Nanobody design against a Paenibacillaceae helix-turn-helix protein

The binder, a nanobody, covers a largely nonpolar, helical surface of a Paenibacillaceae helix-turn-helix protein, along with an adjoining loop that carries an arginine. All structures here are models, so every effect on binding is a prediction rather than a measurement.

Target sequence: MMSVVNERNLATIREVYRLSCEDVGALMGVSGRFVSYVEQGARNLPTYRADLLAKELALTHEKVTRLTEIYEMARSSERPAALFAGLI

Starting nanobody: QVQLQESGGGLVQAGGSLRLSCAASGQNFRILIMGWFRQAPGKEREFVALIIFIRDRTYYADSVQGRFTISRDNAETTVYLQMNSLKPEDTAVYYCAAIAVDIGRGYELSGYWGQGTQVTVSS

Here is the predicted structure of the unmutated complex.
Amino acid sequence: MMSVVNERNLATIREVYRLSCEDVGALMGVSGRFVSYVEQGARNLPTYRADLLAKELALTHEKVTRLTEIYEMARSSERPAALFAGLI
Amino acid sequence: QVQLQESGGGLVQAGGSLRLSCAASGQNFRILIMGWFRQAPGKEREFVALIIFIRDRTYYADSVQGRFTISRDNAETTVYLQMNSLKPEDTAVYYCAAIAVDIGRGYELSGYWGQGTQVTVSS
Repeated sequence: MMSVVNERNLATIREVYRLSCEDVGALMGVSGRFVSYVEQGARNLPTYRADLLAKELALTHEKVTRLTEIYEMARSSERPAALFAGLI
Repeated sequence: QVQLQESGGGLVQAGGSLRLSCAASGQNFRILIMGWFRQAPGKEREFVALIIFIRDRTYYADSVQGRFTISRDNAETTVYLQMNSLKPEDTAVYYCAAIAVDIGRGYELSGYWGQGTQVTVSS
């Protein structure tokens, strides 16, 4: 079982929640700059920080999947109406 | 938690226009998606329009494409539905719906519905 939060989905989670890097940093006990560096690929995200964020946001694999779907809808989803209805 | 309140409904002649508003209120929330559904008497509720706040991506039902426009205010708490070239078949109760995150309740993702506003388009 992989962590629900990792370097590849940190920005997706943050952007869908419409949180700043500083907001996410506070939830993980790090600076907003550190969050920005992780999202740019300049730093690794330690597992314990990823797990702390998952705990603070009550993230599950299902919830991350839903956040990812919202993110993809914002880019160019062909069926946003069906997803919107399913999320309500 | 979030409360949604629609306004702007009413009676209008065919070919006319109305502008609906939906205001979100509450504490510690952030809107991710808002949209409009409608329900005519004896019919199932159907999708009308939505806007995704991340990039303001909009999407419309085929039946309203080109006649209705969804938009939002800069404060990110109100959406509008501009309805032009109205037809009798647009007669329905229009419901605002939203997906929001409840920051005060562990960033829970929840769906919310408004109470509805009546739109009546006469011949």

Numbering is sequential along each chain, not an antibody scheme. At the outset, CDR1 meets the target's Val16 and Arg18, CDR2 lies over Met73, Ala74 and Pro80, and CDR3 reaches Tyr17, Lys63 and Leu67. All three loops and the framework converge on target Phe84. Each step is compared with the working design, the best so far.

1. R55K leaves computed binding about level. In CDR2, Arg55 sits near the like charge of target Arg75, while lysine finds no lasting partner. Binder Ile54 picks up target Glu15, but the shift brings no clear benefit, and arginine stays.

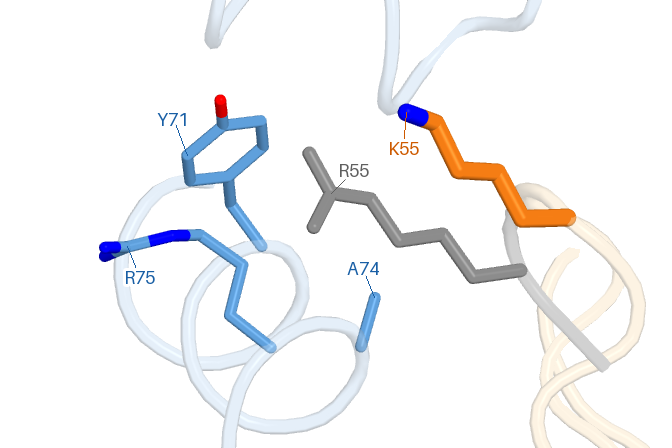
R55K near target Tyr71, Ala74 and Arg75, with the old side chain gray, the new one orange and target residues blue. The close-ups each come from a single predicted structure, whose polar contacts are dashed; some don't hold up in repeat predictions, and the text doesn't count them.

2. With I33S, the modelled interface deteriorates. Ile33 in CDR1 rests against target Ile70, Met73 and Phe84, whereas the serine variant cannot be placed reliably. A hydroxyl probably suits this greasy patch poorly. The change is dropped.

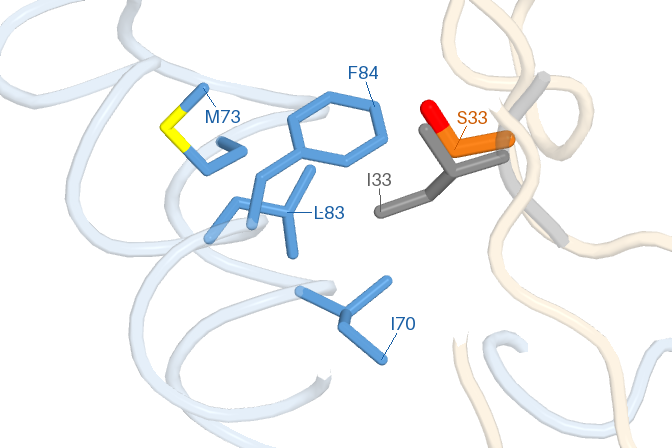
I33S with target Ile70, Met73, Leu83 and Phe84.

3. Y107R scores about the same and is not kept. In CDR3, Tyr107 lies against target Tyr17, Leu19 and Leu57, and its backbone hydrogen-bonds to Tyr17 and Lys63. Arginine retains only the Lys63 bond. New contacts from binder Arg30 to target Tyr17, and binder Ile54 to target Ile70, may compensate.

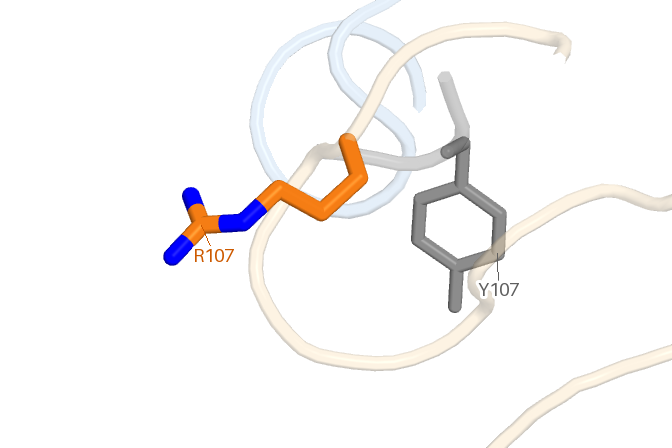
Y107R, with the old binder overlaid on the new pose and no target residue near enough to draw.

4. G106H makes little difference to predicted binding. Gly106 in CDR3 only skims the target. Histidine leans on target Leu57 and Ala58, hydrogen-bonds to the Glu56 backbone, and bonds to Lys63 through its own backbone. Added contacts need not make a better design, and glycine remains.

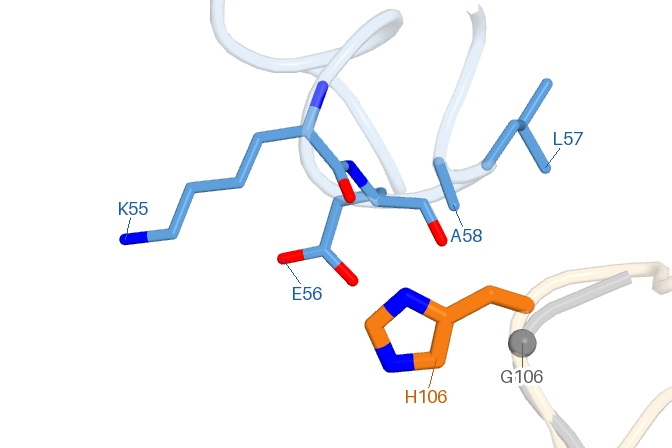
G106H beside target Lys55, Glu56, Leu57 and Ala58.

5. Computed binding holds steady with R30S. Arg30 in CDR1 lies along target Arg18 and hydrogen-bonds to its backbone, despite their like charges. Serine also bonds to Arg18, perhaps trading lost packing for less repulsion. The working design is unchanged.

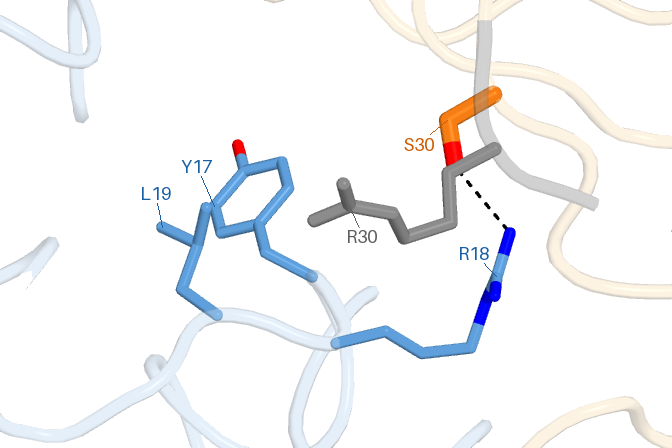
R30S next to target Tyr17, Arg18 and Leu19.

6. I33G improves the modelled interface. Glycine gives up isoleucine's packing and just grazes target Phe84, and binder Ile99 loses target Ile88. However, binder Tyr59 gains a hydrogen bond to the backbone of target Ser77. Removing the side chain may let the loops settle better without introducing a polar group, as serine does. This becomes the working design.

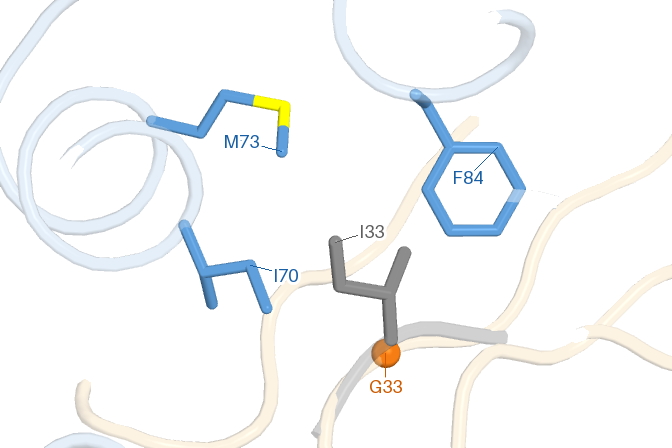
I33G facing target Ile70, Met73 and Phe84.

7. L109V is predicted to impair binding severely. Leu109 in CDR3 packs against target Leu67, but the shorter valine hardly reaches it or Tyr17. Binder Tyr59 also moves its bond from target Ser77 to Ser76. Leucine's reach appears to matter, and it is retained.

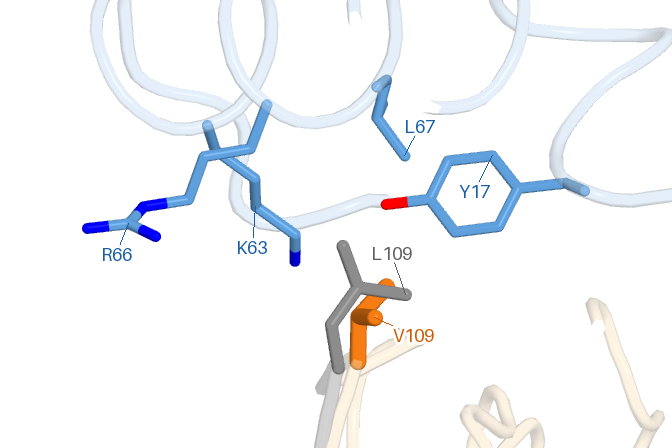
L109V among target Tyr17, Lys63, Arg66 and Leu67.

8. Computed binding falls sharply with G106E, which is discarded. Glutamate keeps glycine's backbone bond to target Lys63 and adds contact with Ala58, while binder Tyr59 again switches to target Ser76. Since histidine is tolerated here, the likelier problem is a negative charge near target Glu56 rather than size.

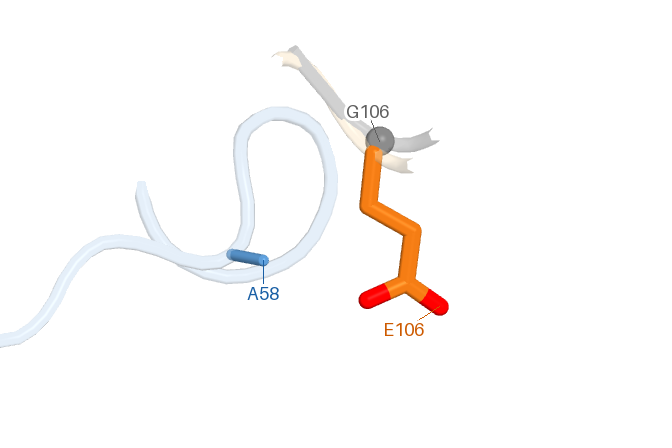
G106E beside target Ala58.

9. A98Y is inferior by the score and is set aside. At the base of CDR3, alanine and tyrosine alike only brush target Phe84 and Ile88, although binder Leu109 gains contact with target Arg66. The contacts do not explain the loss.

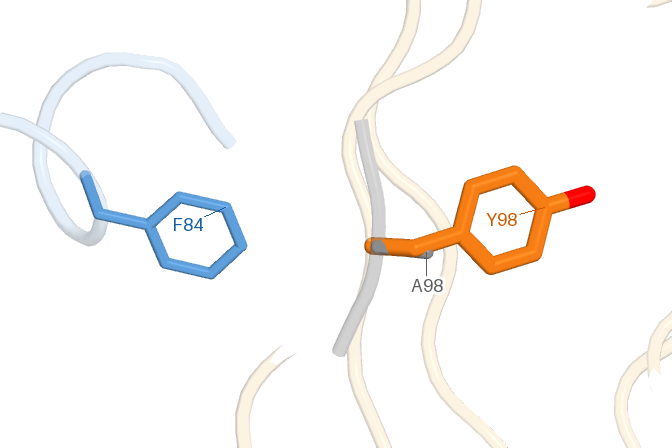
A98Y near target Phe84.

10. I103F is predicted to improve binding. Ile103 in CDR3 has no consistent target contact, and phenylalanine only lightly meets target Tyr17 and Leu19. Elsewhere, binder Leu109 gains packing and a backbone hydrogen bond with target Arg66, and binder Arg72 no longer sits near the like charge of target Arg18. The benefit may therefore be indirect. Phe103 joins Gly33 in the working design.

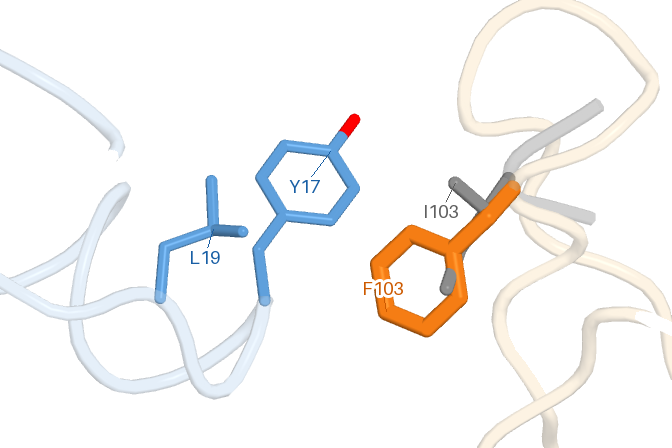
I103F near target Tyr17 and Leu19.

11. The modelled interface is much the same after I99L. In CDR3, leucine preserves isoleucine's contacts with target Phe84 and Leu87 and adds Ile70 and Ile88. Either aliphatic shape seems to suit this nonpolar patch, and Ile99 stays.

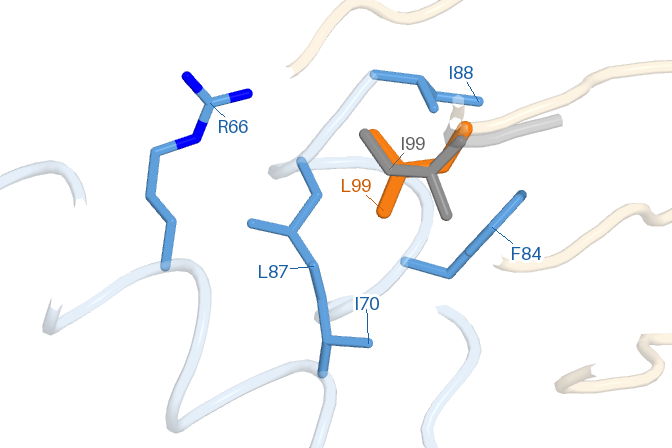
I99L among target Arg66, Ile70, Phe84, Leu87 and Ile88.

12. R30D sends computed binding far down and is dropped. Arginine's packing and hydrogen bond at target Arg18 give way to a model with no dependable placement. Aspartate might seem a natural partner for Arg18, but binder Glu76 already forms a salt bridge there. As serine is tolerated, the extra negative charge may be responsible.

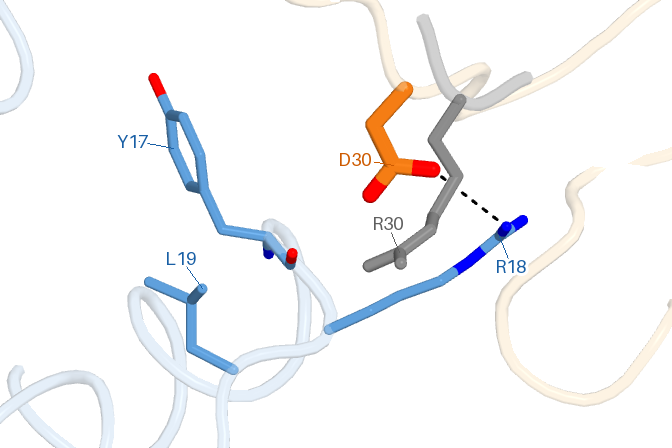
R30D with target Tyr17, Arg18 and Leu19.

13. E108K is far inferior by the score. Glu108 in CDR3 makes only glancing contact with target Lys63, yet the lysine variant yields no trustworthy pose. Repulsion from Lys63 is a plausible but unconfirmed cause. Glutamate is kept.

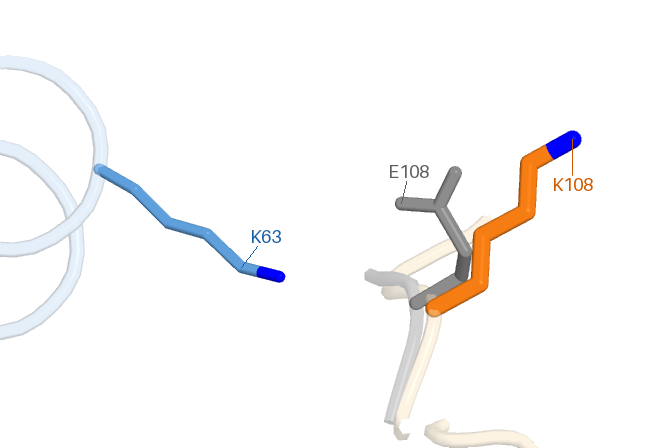
E108K near target Lys63.

14. The modelled interface deteriorates greatly with L32I. Leu32 in CDR1 rests on target Val16, and isoleucine also touches Tyr17 and Arg18. Despite some gains elsewhere, binder Tyr59, Gly106 and Leu109 lose their hydrogen bonds to target Ser77, Lys63 and Arg66, respectively. Branching next to the backbone may shift the whole fit, so leucine stays.

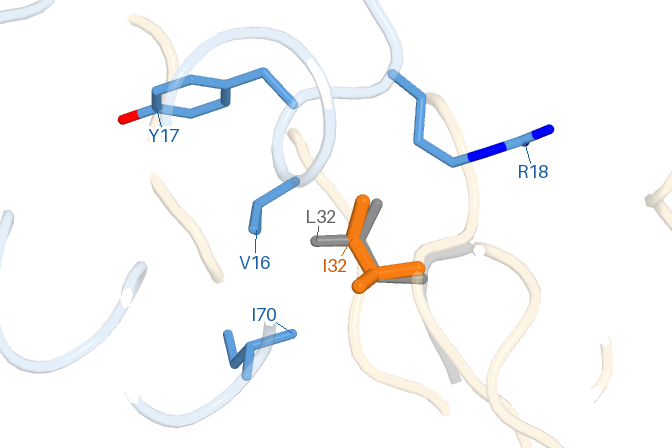
L32I with target Val16, Tyr17, Arg18 and Ile70.

15. Y59L is predicted to weaken binding substantially and is not adopted. Tyr59 in CDR2 packs against target Met73, Ser77 and Pro80 and hydrogen-bonds to the backbones of Met73 and Ser77. Leucine keeps only Pro80, suggesting that nonpolar contact alone is insufficient.

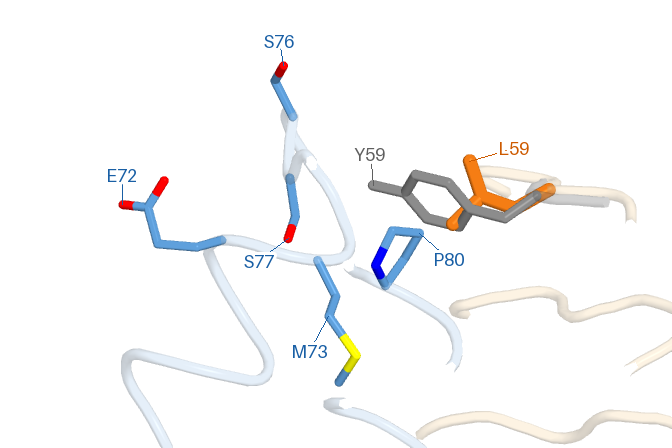
Y59L beside target Met73, Ser76, Ser77 and Pro80.

16. With G33S, computed binding drops steeply. Serine presses on target Phe84, which glycine only grazes, while binder Tyr59 loses its packing on target Met73 and Ser77. Serine now trails both isoleucine and glycine, which points to polarity more than size. Gly33 remains.

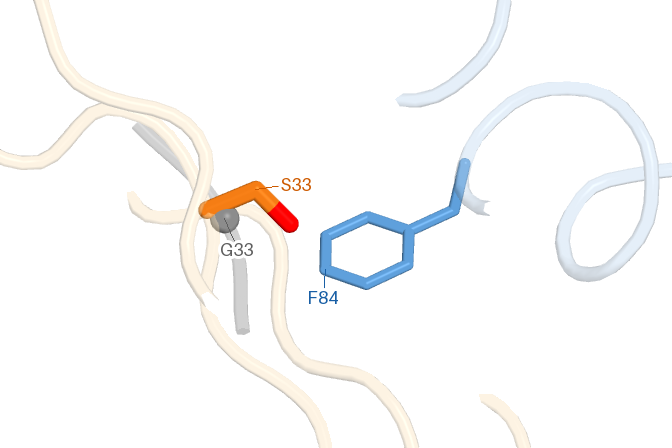
G33S against target Phe84.

17. Y59W makes the modelled interface much worse, and tyrosine is retained. Tryptophan covers target Ser76, Ser77 and Pro80 but loses the Met73 contact and both hydrogen bonds. Together with the leucine result, this suggests that the site needs tyrosine's hydroxyl, held at the right distance by its ring.

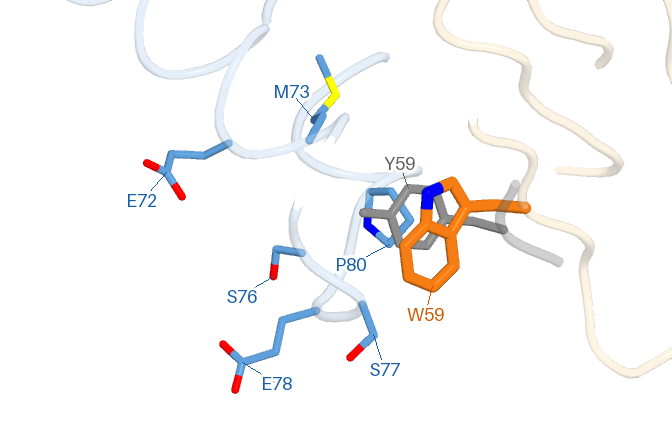
Y59W with target Met73, Ser76, Ser77 and Pro80.

The best design is the one from step 10, carrying I33G and I103F. It is far superior to the start by the score, although its predicted interface is only moderately confident.

Final nanobody: QVQLQESGGGLVQAGGSLRLSCAASGQNFRILGMGWFRQAPGKEREFVALIIFIRDRTYYADSVQGRFTISRDNAETTVYLQMNSLKPEDTAVYYCAAIAVDFGRGYELSGYWGQGTQVTVSS

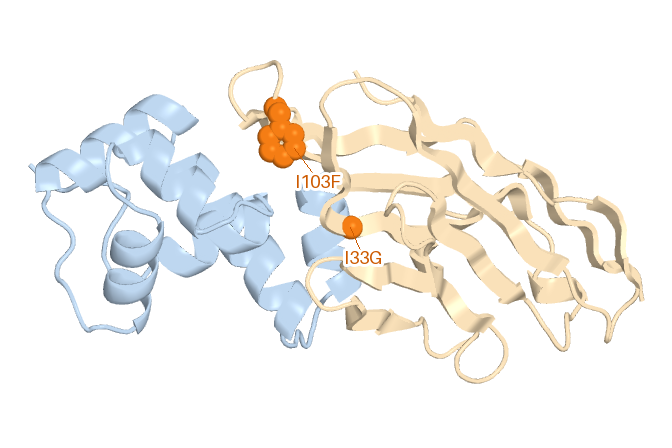
The final complex, with the target pale blue, the binder pale orange and the changed positions, I33G and I103F, as orange spheres.

For this target, the predictions favor nonpolar cover around Phe84, supplied by binder Phe37, Leu50 and an isoleucine or leucine at 99. Binder Ile52 and Ile54 cover target Ala74, and Glu76 pairs with target Arg18, though none of these is varied here. The clearest preferences are leucine at binder position 32 against target Val16, leucine at 109 against target Arg66 and Leu67, and tyrosine at 59 bonding to the target backbone at Met73 and Ser77. Glycine is favored at binder position 33, and phenylalanine at 103.

The models tolerate binder Lys55, Ser30, His106 and Arg107 without clear gain. They argue against serine at 33, acidic side chains at 30 and 106, lysine at 108, tyrosine at 98, and the beta-branched replacements tried at 32 and 109. Overall, they favor preserving the fit and hydrogen bonds across the whole interface over adding contacts at any one position.